# Fitting a minibinder to the sulfur relay protein DsrC

A helical phenylalanine was the most distinctive residue of this site on DsrC, a sulfur relay protein from Clostridia. An 82-residue minibinder lay against it and the surrounding surface.

Target sequence: MTILVKEGYLLDFGAWNREIAKLLAEYDNIYILSEQQWQIIFFIRDYFHDFKRIPSIFKICGATGLTTIDICRLFPRGPVRSAARIAGVPSSFCTGPPVLDNP

Starting binder: GEGLEKIFDFFDENMGNHDPKIIEKAISMLEKEVRDDPEMKAKLEAIKKRYMKAAEEEDDEEALEDIAQALLEFAFELLNKQ

Computed backbone of the complex, before any changes:
């Protein structure tokens, strides 16, 4: 068994699959990923694949038709950061300048 | 509160446009919602300082978008405290 996840982050973006996503989601106490959560996760993966950046919540809204509060409720521990982590985005791209995540 | 949920509607209606005036209005709305919470007031002030620094740089749409997202995340944290 190879350890691919460290501190809640997938080490290799390309090793991701739906089972790994479910494991990553458990770190945020999300035990069942809904169809809308999967939609956001796959959007983030496509966006990161294309641009090497995490989309803002506003880009997610535009792509999914969901409202800002819908996305926040789907990922309560960080509507974009949590979704990006579950999508397998490496920690180096998820840790921009901290705003509200201090100590 | 019902006032706090209006802020999410405001973000949905306006935050595709990250004009400084829109961001400043969102900050003003949030200041009203945190009047009696010193911890949350301090968090909002930290975001305001980031905004002031970003606003000194002309045409920094990415920085303003990051500020708008930070305000939205703050609003959600505040909503969960009620």
């Amino acid at each position: 068994m190879t350890i691919l996840v460290k501190e809640g982050y997938l080490l290799d973006f390309g090793a991701w699959n739906r089972e790994i996503a479910k494991l990553l989601a458990e770190y945020d106490n999300i035990y069942i990923l809904s169809e809308q959560q999967w939609q956001i996760i796959f959007f983030i993966r496509d966006y990161f694949h294309d641009f090497k950046r995490i989309p803002s919540i506003f880009k997610i809204c535009g792509a999914t038709g969901l409202t800002t509060i819908d996305i926040c409720r789907l990922f309560p521990r960080g509507p974009v950061r949590s979704a990006a982590r579950i999508a397998g985005v490496p920690s180096s791209f998820c840790t921009g300048p901290p705003v509200l995540d201090n100590p | 509160g019902e006032g706090l949920e209006k802020i999410f509607d405001f973000f949905d209606e306006n935050m595709g446009n990250h004009d400084p005036k829109i961001i400043e209005k969102a900050i003003s709305m949030l200041e009203k919602e945190v009047r009696d919470d010193p911890e949350m007031k301090a968090k909002l002030e930290a975001i305001k300082k980031r905004y002031m620094k970003a606003a000194e740089e002309e045409d920094d749409e990415e920085a303003l978008e990051d500020i708008a997202q930070a305000l939205l995340e703050f609003a959600f944290e505040l909503l969960n405290k009620q």

All structures and outcomes here were computed predictions, and nothing was measured at the bench.

At the outset, target F58 was surrounded by binder M15 and H18 from a loop and A68 and L72 from helix 4. That helix ran from target S56 and K59 across to C72, R73 and P76, while binder helix 1 met target T67, T68 and I69. Each design was made from the best one so far, called the template, and compared with it. All mutations were in the binder.

## 1. D12T and M15Y

In helix 1, D12 rested on target T67 and T68 and hydrogen-bonded to the side chain and backbone of T68; M15 touched target F58. Mutating both was predicted to weaken binding greatly. T12 kept the hydrogen bonds but no longer packed against target T68, and Y15 reached target F58 and G62. Losing the carboxylate or enlarging the loop residue could have been responsible.

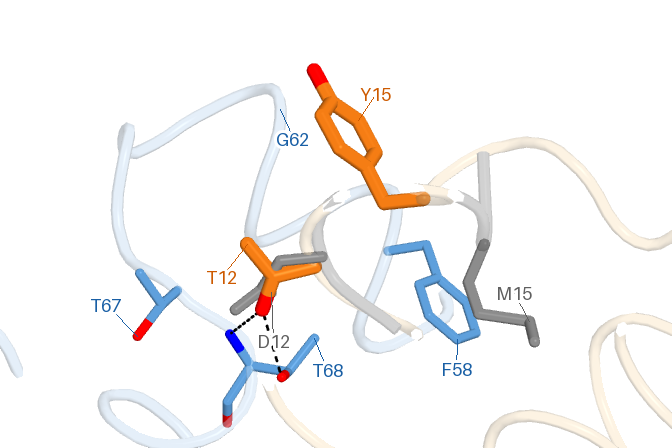
D12T and M15Y beside target F58, G62, T67 and T68, with old side chains in gray, new ones in orange and target residues in blue. These views use one predicted model apiece and draw its polar contacts as dashes; the text follows the consensus of the predictions, so the two can differ.

## 2. F8L and E77F

F8 in helix 1 leaned on target I69, while E77 in helix 4 had no stable partner. This pair was predicted to weaken binding. L8 still met target I69 and F77 found nothing to hold, so the smaller residue at position 8 may have covered its hydrophobic neighbour less well.

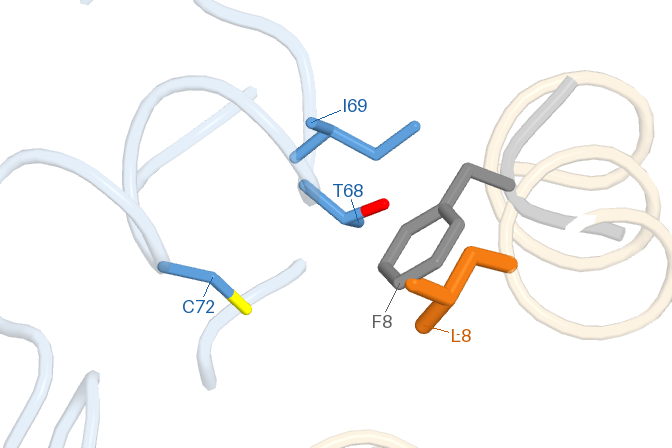
F8L with target T68, I69 and C72.

## 3. L72I and F76V

On helix 4, L72 contacted target I57, F58 and T68, and F76 covered target C72, R73 and P76. Predicted binding weakened sharply. The binder could not be placed reliably, leaving no new contacts to interpret. Two beta-branched residues in a helix, together with the loss of a ring, may have been too much.

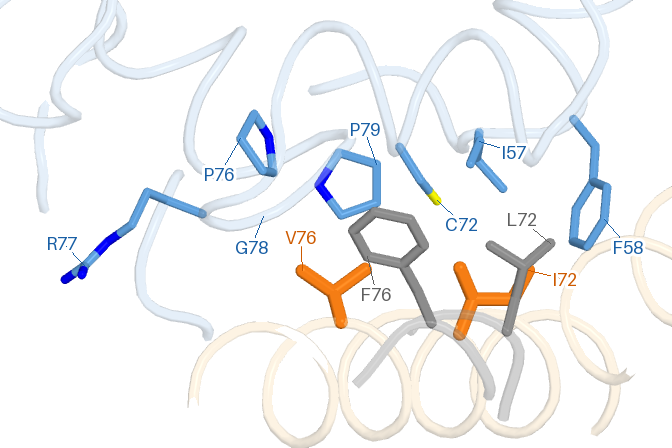
L72I and F76V among target I57, F58, C72, P76 and P79.

## 4. M15A

Loop residue M15, which lay against target F58, was cut back to alanine. This single mutation was predicted to strengthen binding, and the design became the template. A15 made no lasting contact in this model, and binder L72 lost touch with target I57. The contacts did not explain the gain, though a long side chain might have crowded the loop.

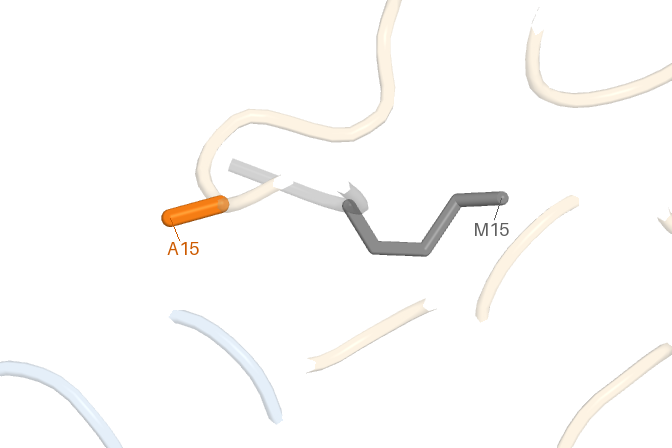
M15A, with the old binder laid onto the new pose and no target residue near enough to draw.

## 5. E73K and E77L

Of these two helix 4 glutamates, only E73 had a steady partner, target P79. Replacing them was predicted to weaken binding. K73 merely grazed target N102 and P103, L77 brushed P103, and binder Q69 picked up target S56. Glancing contacts with the target's tail were probably a poor exchange for packing against P79.

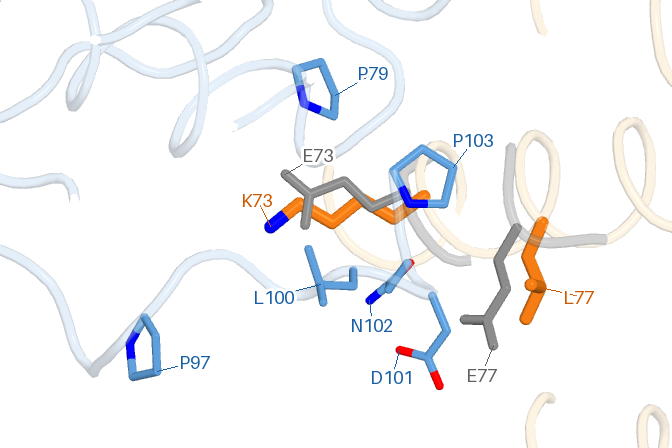
E73K and E77L near target P79, P97, L100, N102 and P103.

## 6. L72A and E73D

Both side chains were shortened: L72 had rested on target F58 and T68, and E73 on target P79. The prediction was for much weaker binding. A72 scarcely reached target I57 and F58, and D73 had no stable contact. The binder shifted, its F76 leaving target R73 and gaining G78 and P79, which suggested that helix 4 had lost support.

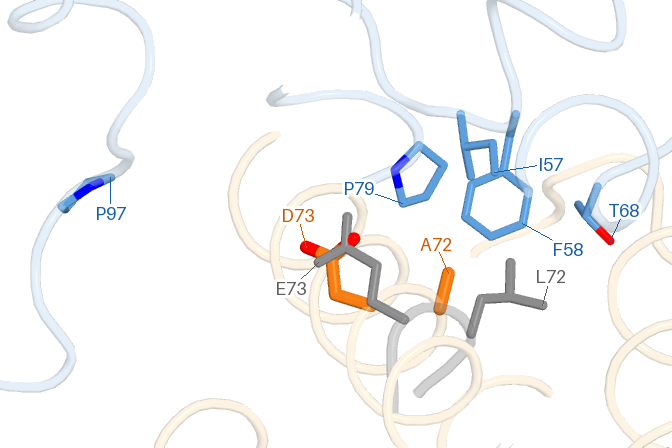
L72A and E73D with target I57, F58, T68 and P79.

## 7. E65D and E73Q

E65 in helix 4 touched target S56 and F58, hydrogen-bonded to S56 and formed a salt bridge with K59; E73 met target P79. Predicted binding was essentially unchanged, and the template stayed. In a shifted pose, D65 kept its packing but lost both polar links. Q73 touched target P79 and V99 and hydrogen-bonded to the P76 backbone, while binder A15 reached target F58. Gains and losses may have cancelled.

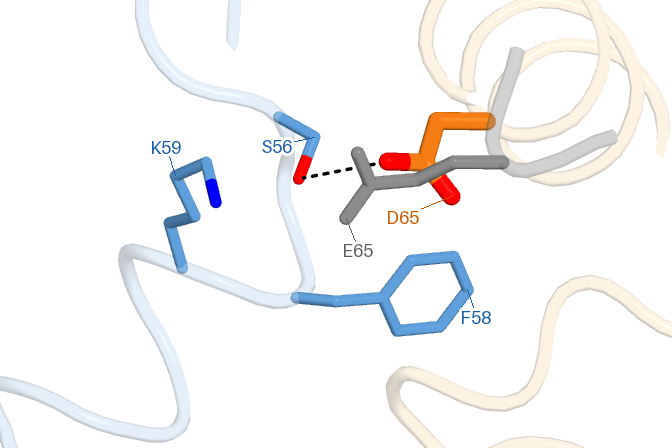
E65D beside target S56, F58 and K59.

## 8. E65H and L72Q

Histidine replaced the glutamate linked to target S56 and K59, and glutamine replaced the leucine against target F58 and T68. Together they were predicted to weaken binding severely, and no trustworthy pose emerged. Removing a salt bridge while putting an amide into a hydrophobic contact plausibly undermined helix 4 in two places.

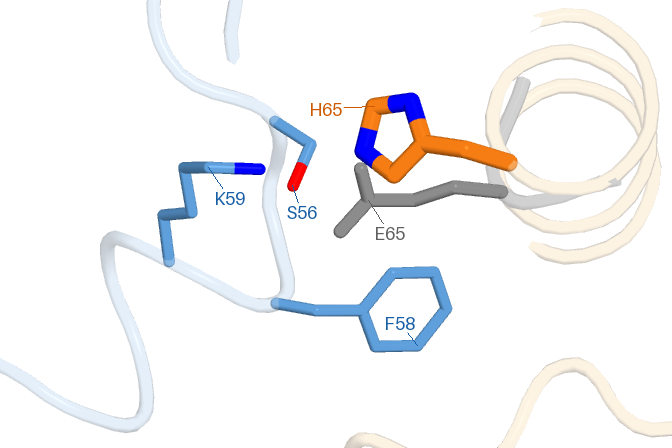
E65H, laid onto the earlier design's pose, with target S56, F58 and K59.

## 9. L72V and F76W

L72 sat against target F58 and T68, one helical turn from F76 on target C72, R73 and P76. The combination was predicted to strengthen binding and was carried forward. The pose moved: V72 touched only target F58, which binder E65 no longer packed against. W76 kept the old ring's partners and added a hydrogen bond to the target P76 backbone. The indole's broader face and NH donor were a likely benefit, although neither mutation was tested alone.

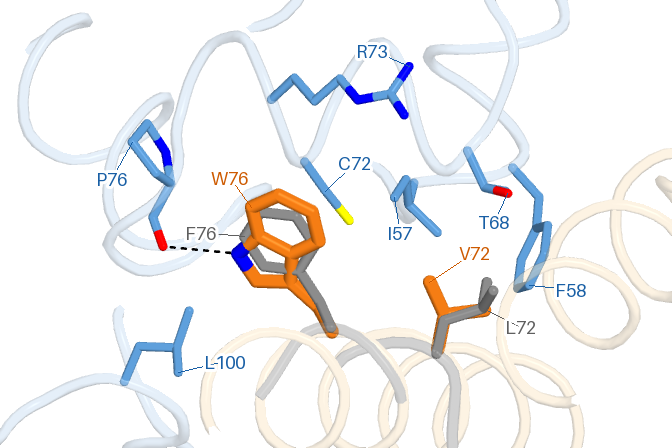
F76W and L72V among target F58, T68, C72, R73 and P76.

## 10. F8Y and E77W

In the new template, F8 contacted target T68 and I69, and E77 remained unengaged. These mutations were predicted to weaken binding by a wide margin. Yet Y8 kept both partners and W77 gained target L100 and P103, so the contacts offered no explanation. Burying the tyrosine hydroxyl was one possible cost.

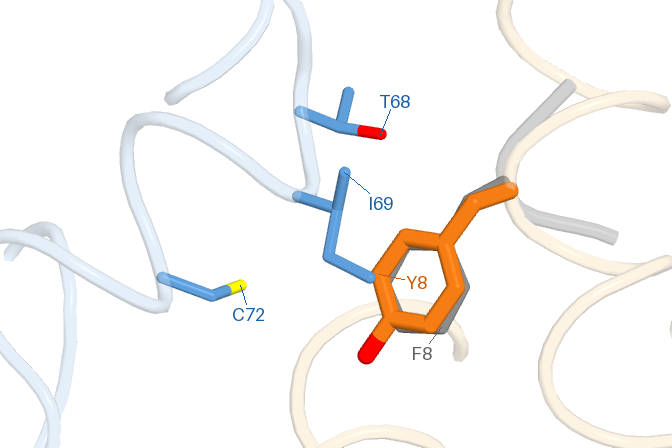
F8Y next to target T68, I69 and C72.

## 11. F8L and E73D

This design altered F8, on target T68 and I69, and E73, on target P79. Binding was predicted to be far weaker. L8 retained only target I69, and D73 hardly reached target P79. Both smaller side chains seemed to fall short of surfaces the originals had covered.

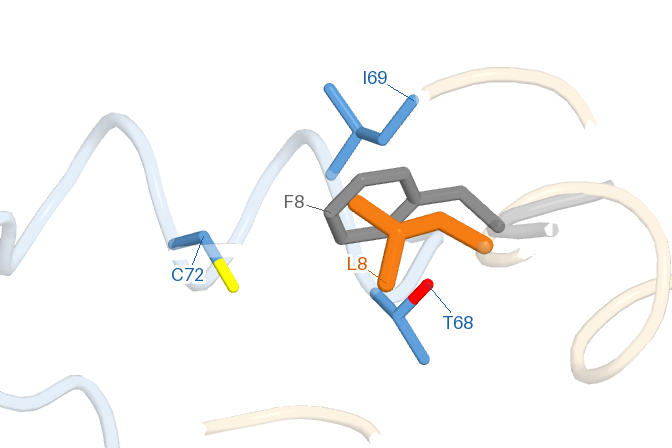
F8L facing target T68, I69 and C72.

## 12. E73Y and F74L

E73 lay on target P79, while its neighbour F74 had no regular contact with the target. The mutations left predicted binding about where it was and were not kept. Y73 settled on target G78, L74 stayed unengaged, and binder E65 regained target F58. Position 73 apparently tolerated another side chain that could still rest on this target loop.

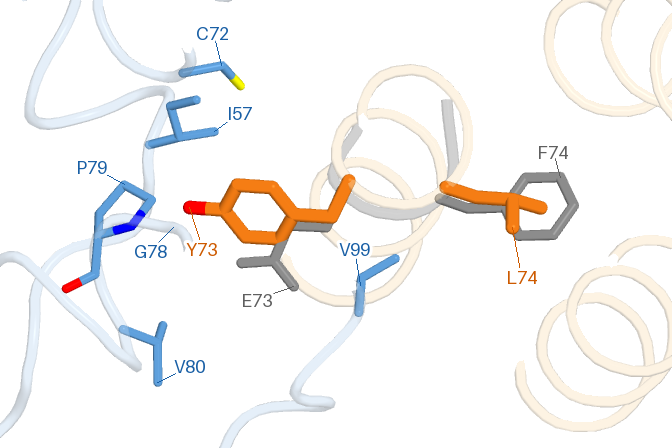
E73Y and F74L near target G78, P79, V80 and V99.

## 13. F8V and F74M

Valine replaced the ring on target T68 and I69, and methionine replaced the uninvolved F74. A large weakening of binding was predicted. V8 held only target I69, M74 made no steady contact, and binder F11 and V72 both lost target F58. Shrinking position 8 may have loosened packing well beyond its own partners.

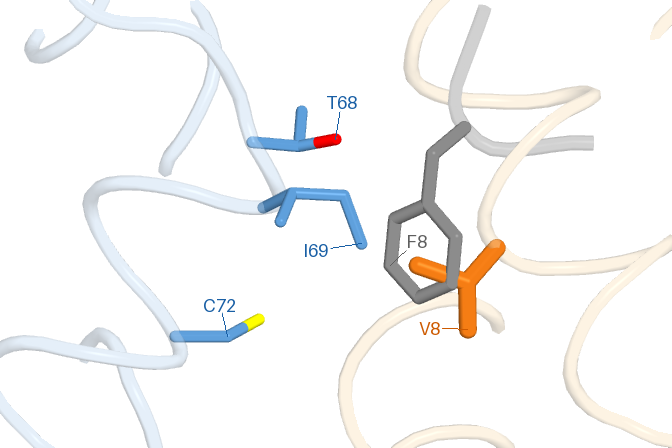
F8V with target T68, I69 and C72.

## 14. D12Q and V72L

D12 packed against target T67 and T68 and hydrogen-bonded to the latter; V72 touched target F58. Introducing glutamine and restoring leucine was predicted to weaken binding. Q12 kept target T67 and the T68 backbone bond, but lost the side-chain bond and packing at T68. L72 traded target F58 for T68, which binder F8 lost. The short aspartate probably suited the threonines better, though leucine may also have fitted poorly beside binder W76.

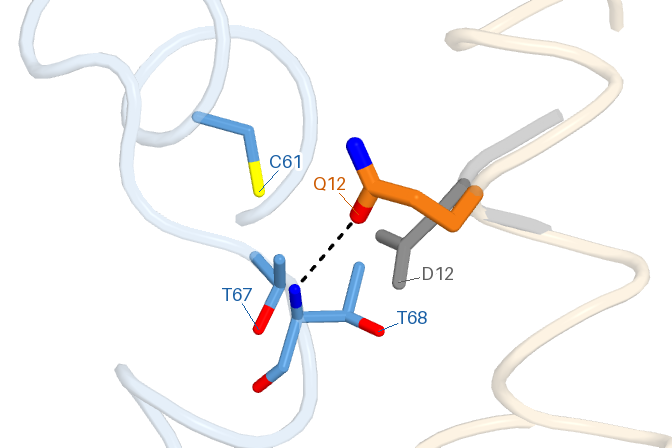
D12Q beside target C61, T67 and T68.

## 15. H18I and L79T

H18 in the loop contacted target F58, and L79, late in helix 4, just skimmed target I69. This design was predicted to strengthen binding and took over as the template. I18 stayed on target F58, T79 had no stable partner, and binder E65 stopped packing against target S56. A fully nonpolar side chain may have matched the phenyl ring better, but the two mutations could not be separated.

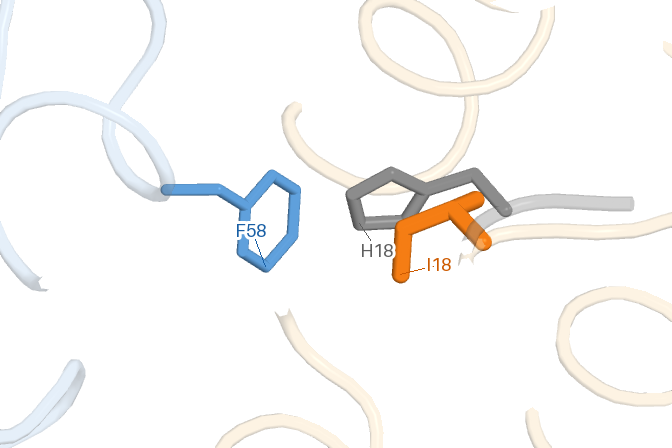
H18I against target F58.

## 16. R50L and Q69Y

R50 in helix 3 touched target P97. Q69 in helix 4 lay on target I57 and V80 and hydrogen-bonded to the I57 backbone. Changing both was predicted to weaken binding. L50 moved to target P98, and Y69 spread over target S56, I57, F58 and V80 without the hydrogen bond. Binder I47, E65 and A70 gained target V99, S56 and P97 respectively, while binder I18 lost target F58. The extra packing apparently did not repay those losses.

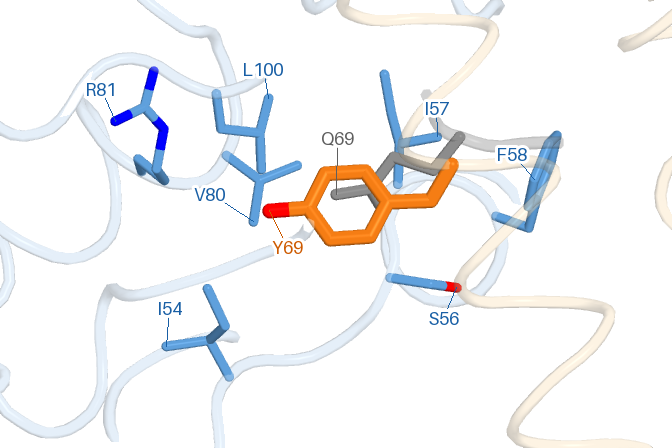
Q69Y among target S56, I57, F58 and V80.

## 17. F8H and W76F

F8 rested on target I69, while W76 covered target C72, R73 and P76 and bonded to the P76 backbone. Predicted binding weakened. H8 kept target I69 and added a hydrogen bond to T68; F76 kept the indole's packing partners and added target I69, but lost the backbone bond. That fitted a useful role for the indole NH, although a more polar position 8 could also have contributed.

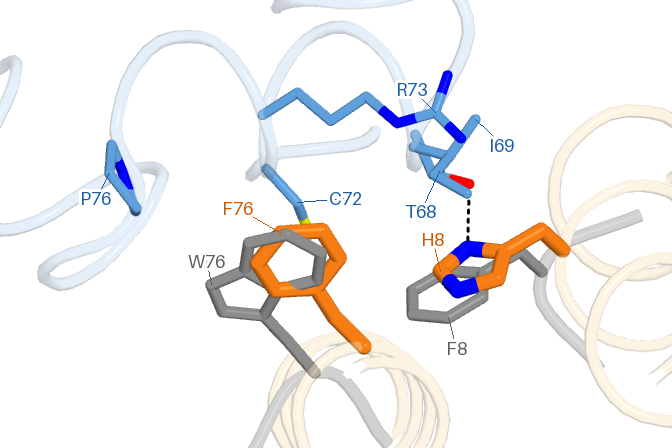
W76F and F8H with target T68, I69, C72, R73 and P76.

## 18. E62Y

E62, early in helix 4, formed a salt bridge with target R53. Tyrosine was predicted to make little difference to binding, so the template was retained. Y62 packed against the same arginine, and the backbone of binder F8 gained a hydrogen bond to target T68. These contacts may have roughly replaced the charge pair.

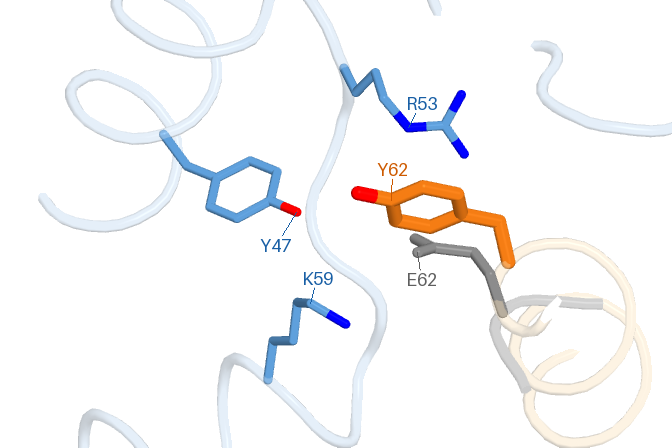
E62Y near target Y47, R53 and K59.

## The final design and what this target wants

The best design was number 15, carrying M15A, H18I, L72V, F76W and L79T. It had a confidently modelled interface and was predicted to bind far more strongly than the starting binder.

Final binder: GEGLEKIFDFFDENAGNIDPKIIEKAISMLEKEVRDDPEMKAKLEAIKKRYMKAAEEEDDEEALEDIAQALVEFAWELTNKQ

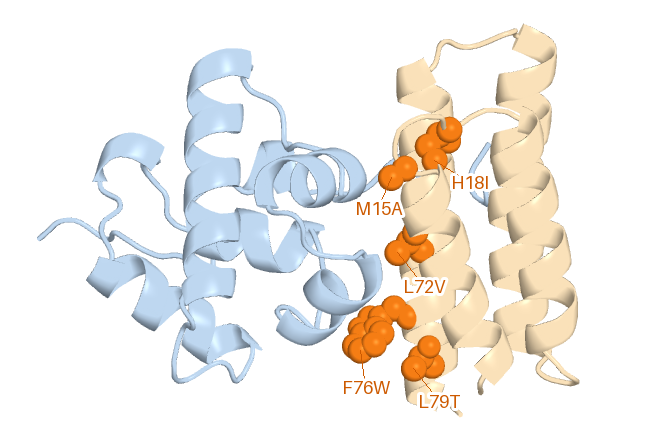
The whole final complex, with the target in pale blue, the binder in pale orange and side chains that differ from the start as orange spheres.

The predictions favored a mostly nonpolar collar around target F58, finally made of binder F11, A15, I18, A68 and V72, with E65 alongside. Alanine at position 15 was the only gain isolated by a single mutation, so preferences drawn from paired changes were less certain. Over target C72, R73 and P76, they favored tryptophan at binder position 76, able both to pack and to donate a hydrogen bond, together with valine at 72.

They also favored keeping binder F8 on target I69, binder D12 bonded to target T68, and binder Q69 bonded to the target I57 backbone. The salt bridges appeared more negotiable, since designs with E62Y or E65D held level, as did those with glutamine or tyrosine at binder position 73.

The changes to avoid were those found only in designs predicted to bind more weakly: every tested replacement of binder F8, D12 or Q69, histidine at 65, alanine, isoleucine or glutamine at 72, aspartate or lysine at 73, a smaller residue at 76, and large hydrophobic residues at 77. Additional contacts alone were no guarantee of stronger predicted binding.